The binder covered a largely acidic face of acyl carrier protein from flowering plants (Magnoliopsida), where a helix with exposed hydrophobic side chains ran into a loop.

Target sequence: MTSVTGSSMSMTSLSGSFKQTQAKPETVNKVCEIVRKQLALPAETAVTGESKFATLGADSLDTVEIVMGLEEAFDISVKEDSAQTIATVQDAADLIEDLVMEKDA

Starting binder: SEVAKARAAENLQRLVQLYKKILREAPGLSAAEVMERLDRLERMADRVQRRFDAAEDDSRRARQNKMLLRELRRVIEESKRALQ

Every structure and every effect on binding described here came from computation, not from experiment.

Target Leu61, Val64 and Met68 formed a nonpolar strip bordered by Asp59, Asp62, Glu65, Glu71, Glu72, Asp75 and Glu80. The binder's first helix met this surface with Val3, Arg7, Glu10, Asn11, Arg14, Leu18 and Lys21, and its second with Arg40, Met44, Arg47 and Arg51. Each candidate was made from, and compared with, the best design so far, called the parent.

The first candidate combined R7Y and R14N and was predicted to be severely damaging. In the parent, binder Arg7 formed a salt bridge with target Asp75, binder Arg14 paired with target Glu71 and Glu80, and both hydrogen-bonded to the target's backbone. The candidate could not be placed reliably. Removing both positive charges from an acidic site was a plausible cause, though their shares could not be separated.

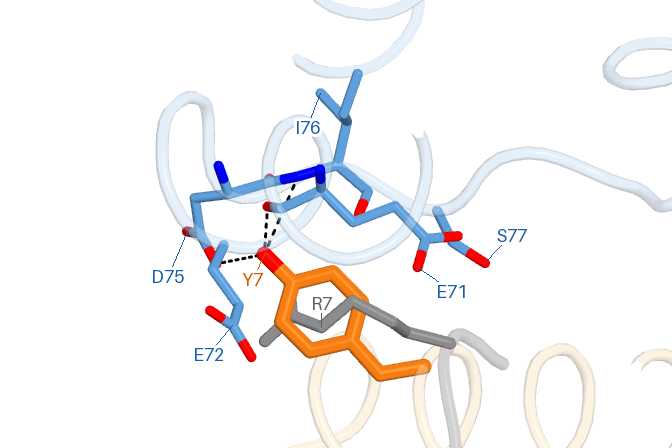
R7Y beside target Glu71, Asp75, Ile76 and Ser77, with the old side chain gray, the new one orange and target residues blue. Dashes in these pictures mark polar contacts in a single prediction; the text follows the consensus of the predictions, so the two can differ.

R7I with L18E was predicted to be damaging. Binder Ile7 still lay against target Glu71, Ile76 and Ser77, but without arginine's salt bridge or hydrogen bonds. Binder Glu18 kept leucine's neighbors and hydrogen-bonded to target Ser60, yet it brought a carboxylate against nonpolar Leu61 and Val64. Either change could have outweighed the added contacts.

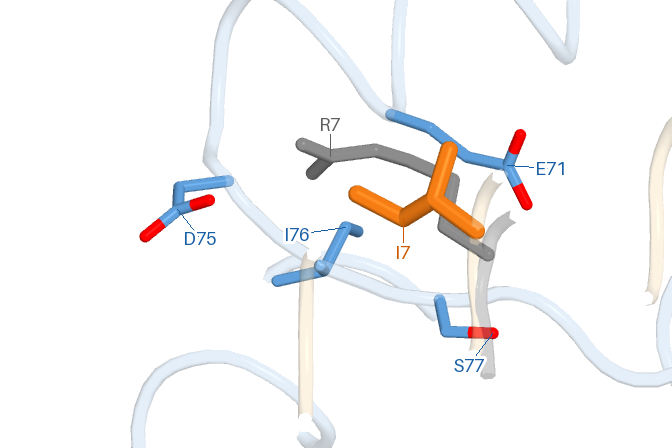
R7I with target Glu71, Asp75, Ile76 and Ser77.

For L18F and K21Q, both in the first helix, the prediction was strongly damaging. Binder Leu18 had rested on target Ser60, Leu61 and Val64, with binder Lys21 also against Ser60. No dependable arrangement emerged, so a poor fit of the rigid phenyl ring remained only a conjecture.

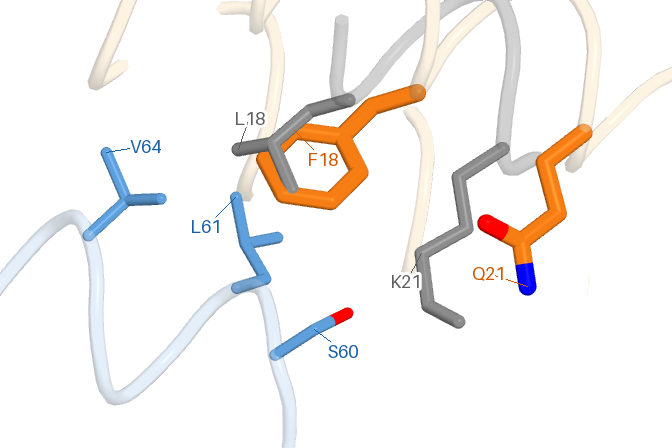
L18F and K21Q near target Ser60, Leu61 and Val64.

In the second helix, R37F plus R47Y was predicted to be tolerated, with no clear gain, and the parent was kept. Binder Arg37 had only grazed target Leu61, whereas binder Arg47 had lain on target Met68 and paired with Glu72. The binder adopted another position, in which neither aromatic ring held a consistent contact. The contacts did not explain why this did about as well.

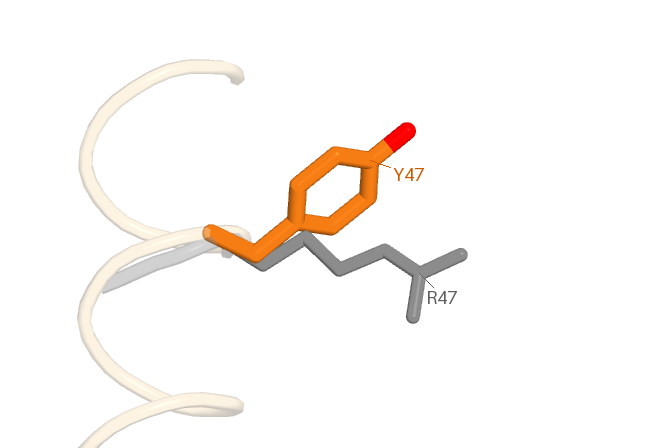
R47Y, with the old binder laid onto the new pose and no target residue close enough to draw.

The pairing of A6E and L18M was predicted to be damaging. Binder Glu6 leaned on target Ser77, which alanine had only brushed, and binder Met18 touched the same residues as leucine. Binder Arg40 even gained a salt bridge to target Glu65, so the contacts gave no clear reason. Extra negative charge near an acidic target, or methionine's greater flexibility, may have carried a cost.

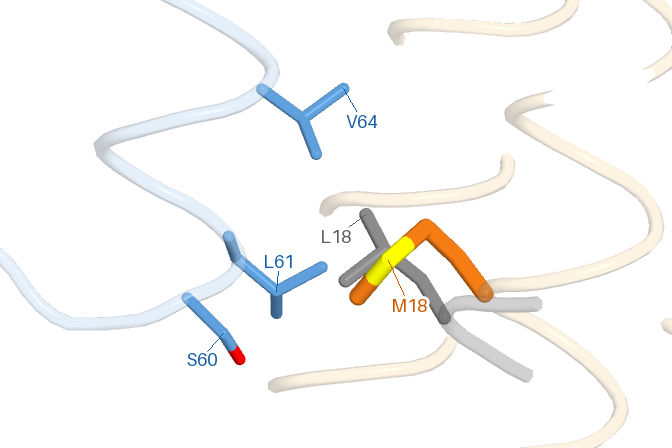
L18M against target Ser60, Leu61 and Val64.

R7A together with N11Y was predicted to be very damaging. Alanine could not reproduce the side-chain bonds of binder Arg7, while tyrosine added bulk where the small binder Asn11 had sat against target Met68. Lost polar bonds and crowding were both possible, but there was no trustworthy complex to distinguish them.

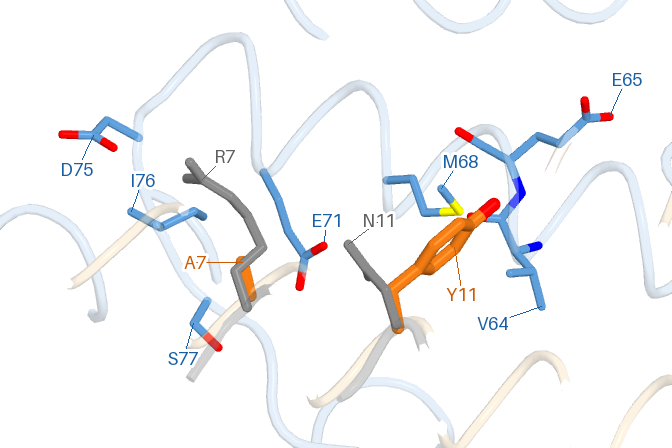
R7A and N11Y laid onto the earlier design's pose, with target Val64, Met68, Glu71, Asp75 and Ser77.

A candidate carrying E10V and R40T came out as heavily damaging in the prediction. Binder Glu10 had touched target Lys79 and the backbone of Glu80, close to that residue's like charge. Binder Arg40 had bridged target Asp59 and Asp62 while resting on Leu61. The new placement was uncertain, but short, neutral threonine could not replace those salt bridges, which made it the likelier liability.

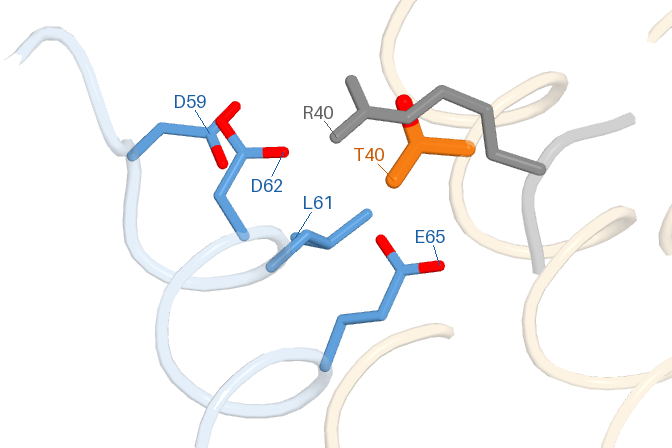
R40T among target Asp59, Leu61, Asp62 and Glu65.

R7P and R51K were predicted to be tolerated, roughly matching the parent without replacing it. Binder Pro7 touched only target Ser77, and binder Lys51 kept the salt bridge to target Glu72 but left Met68. Elsewhere, binder Arg40 gained a pairing with target Glu65, and binder Arg14 lost its pairing with target Glu80. Arg7 was therefore not indispensable, although a benefit at position 51 might have masked the cost of losing it.

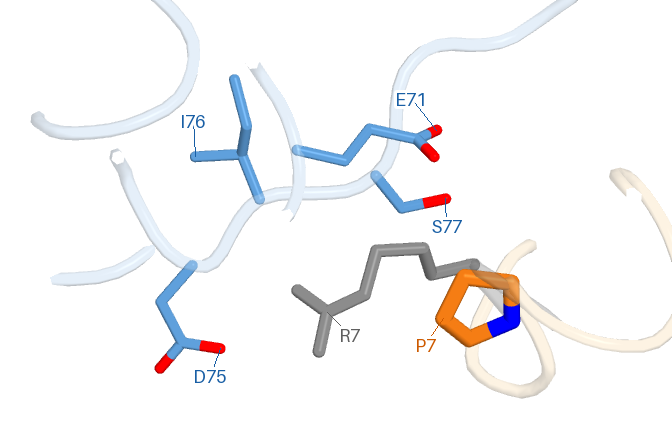
R7P alongside target Glu71, Asp75, Ile76 and Ser77.

V3E with R51N was predicted to be strongly advantageous, and this candidate became the parent. Binder Glu3 stayed against target Lys103 and exchanged valine's contact with Ile76 for one with Asp75, forming no salt bridge. Binder Asn51 scarcely reached target Glu72, giving up arginine's salt bridge there and its contacts with Met68. These contacts did not account for the gain. One possibility was that Arg51 had been awkwardly accommodated beside binder Arg47, which engaged the same target residues.

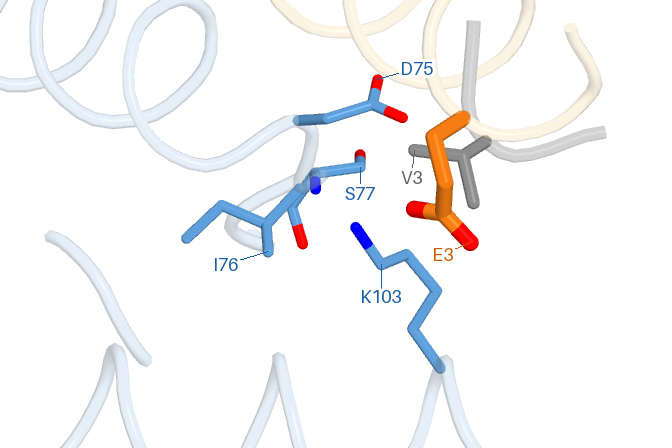
V3E with target Asp75, Ile76, Ser77 and Lys103.

On the new parent, R7I and N11H were predicted to be severely damaging. Binder Arg7 had paired with target Asp75, and binder Asn11 had touched target Met68 and hydrogen-bonded to Glu71. The binder shifted, leaving neither replacement in stable contact, which suggested that the original polar pair had helped set its position.

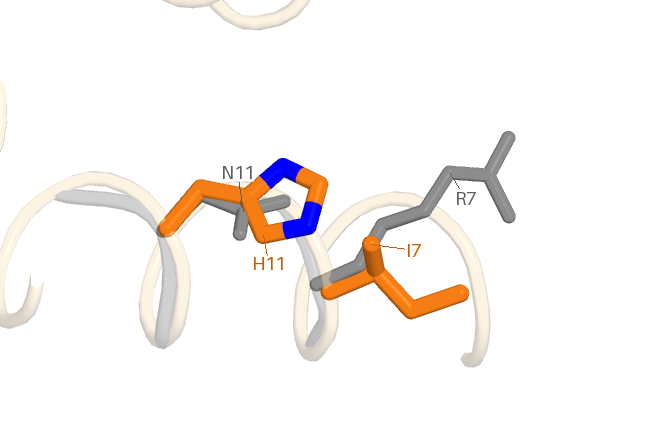
R7I and N11H, with the old binder overlaid on the new pose and no target residue within drawing range.

E3V plus N51M was predicted to be advantageous, and both substitutions were carried forward. Binder Val3 returned to target Ile76 while still touching Lys103, and binder Met51 settled against target Met68, which asparagine had not reached. Binder Arg7 also regained a hydrogen bond to the backbone of target Glu71, though it no longer packed against Ser77. Better nonpolar packing at either substituted site was a reasonable explanation.

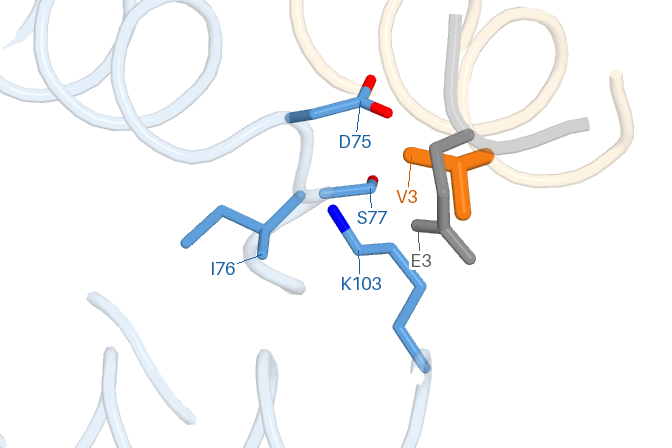
E3V with target Asp75, Ile76, Ser77 and Lys103.

R7I and N11H then recurred on the Met51 parent and were again predicted to be highly damaging. The binder moved, and neither Ile7 nor His11 maintained a contact in place of the former bonds around target Glu71 and Asp75. The changes at binder positions 3 and 51 evidently did not compensate.

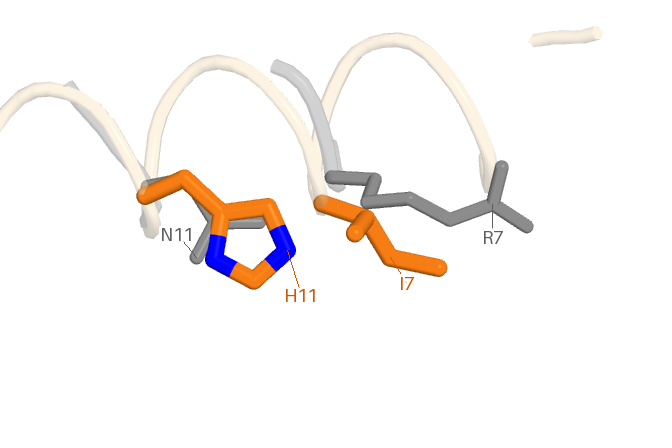
R7I and N11H, with the old binder superimposed on the new pose and no target residue near enough to show.

For N11I combined with L18G, the predicted effect was very damaging. Isoleucine could not supply the hydrogen bond from binder Asn11 to target Glu71, and glycine left no side chain to cover target Leu61 and Val64. Neither new residue engaged the target steadily in the altered arrangement. Glycine may also have weakened the first helix.

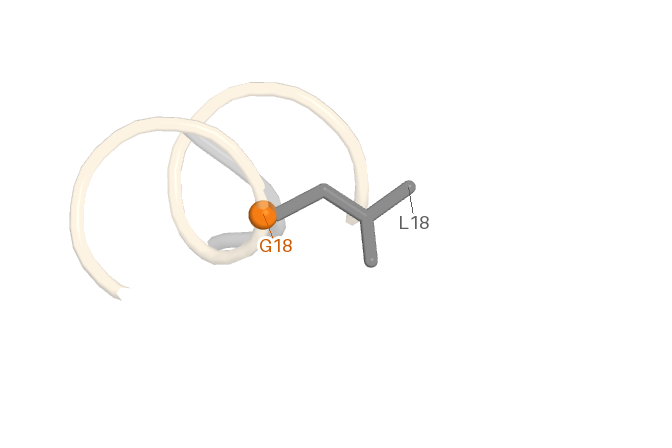
L18G, with the old binder laid onto the new pose and no target residue close enough to appear.

R14F with R47Y was predicted to be strongly damaging. The binder lost the salt bridges from Arg14 to target Glu71 and Glu80, and from Arg47 to target Glu72, and it relocated with neither ring making a lasting contact. Because R47Y had been tolerated earlier, suspicion fell on R14F, although that comparison involved a different parent and partner substitution.

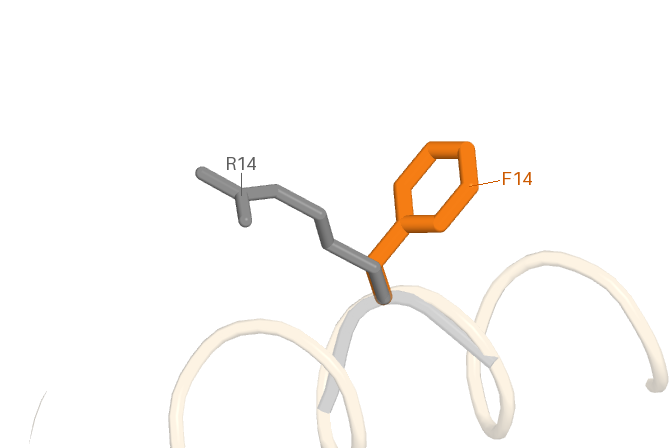
R14F, with the old binder overlaid on the new pose and no target residue near enough to draw.

Together, E10V and L18W were predicted to be greatly damaging. Binder position 10 only skimmed the target before and after, and binder Trp18 met target Ser60, Leu61 and Val64 just as leucine had. The contacts left the loss unexplained. The large indole may have fitted poorly, or valine may have suited the helix less than glutamate.

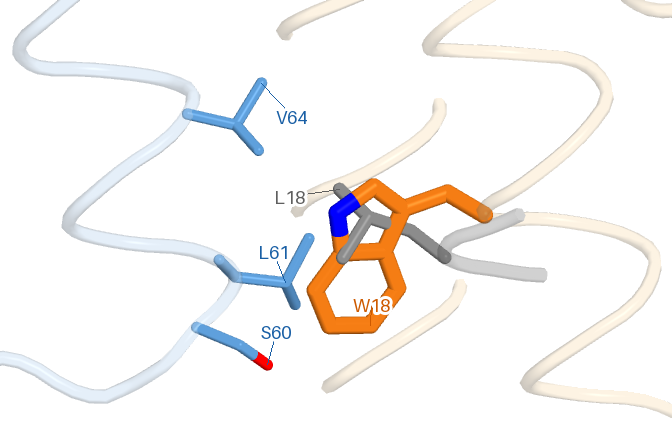
L18W against target Ser60, Leu61 and Val64.

The candidate with A6S and R7H was predicted to be severely damaging. Binder Ser6, like alanine, hardly met target Ser77. Binder His7 touched and hydrogen-bonded to target Glu71, but lost the salt bridge to Asp75 and the hydrogen bonds to Ile76 and Ser77. Shorter and mostly neutral, histidine was probably a poor match for that loop.

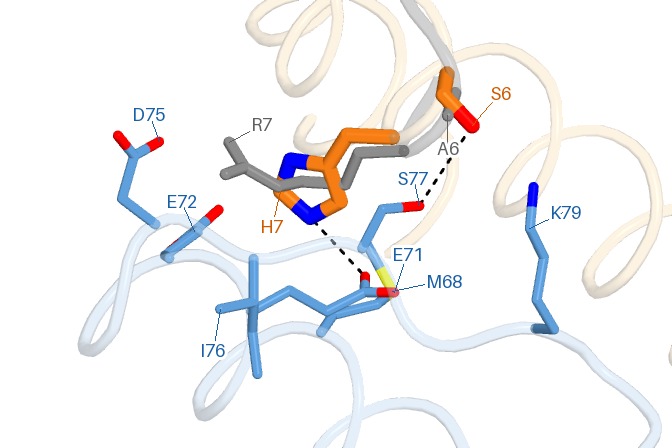
R7H and A6S near target Glu71, Asp75, Ile76 and Ser77.

The best design overall was the parent produced by E3V and N51M: SEVAKARAAENLQRLVQLYKKILREAPGLSAAEVMERLDRLERMADRVQRMFDAAEDDSRRARQNKMLLRELRRVIEESKRALQ

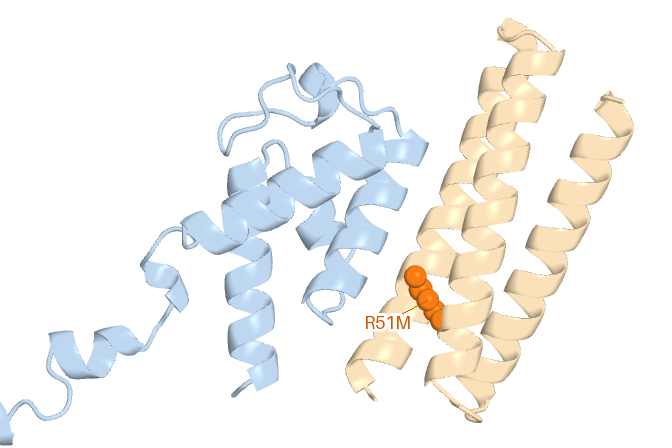
The whole final complex, with the target pale blue, the binder pale orange and the side chain that differs from the start as orange spheres.

Because position 3 had reverted to valine, this design differed from the start only by R51M. That isolated substitution was predicted to be strongly advantageous, and the interface was modelled with confidence. Methionine kept a contact with target Met68 and dropped the salt bridge to Glu72, which suggested that even an acidic target need not reward every positive charge.

The predictions favored a binder that covered the nonpolar strip with Leu18, Met44 and Met51 and reached the surrounding carboxylates with Arg7, Arg14 and Arg40. Small, polar Asn11 suited the space by target Met68 and Glu71, while binder positions 3 and 47 appeared more negotiable. Since substitutions came in pairs, the warnings applied to combinations: every candidate replacing binder Asn11, Arg14, Leu18 or Arg40 fared worse, as did all replacing Arg7 except R7P with R51K. On that evidence, the predictions favored keeping those arginines, avoiding larger or nonpolar side chains at position 11, avoiding aromatic, acidic or more flexible replacements for Leu18, and placing an uncharged side chain such as methionine at position 51.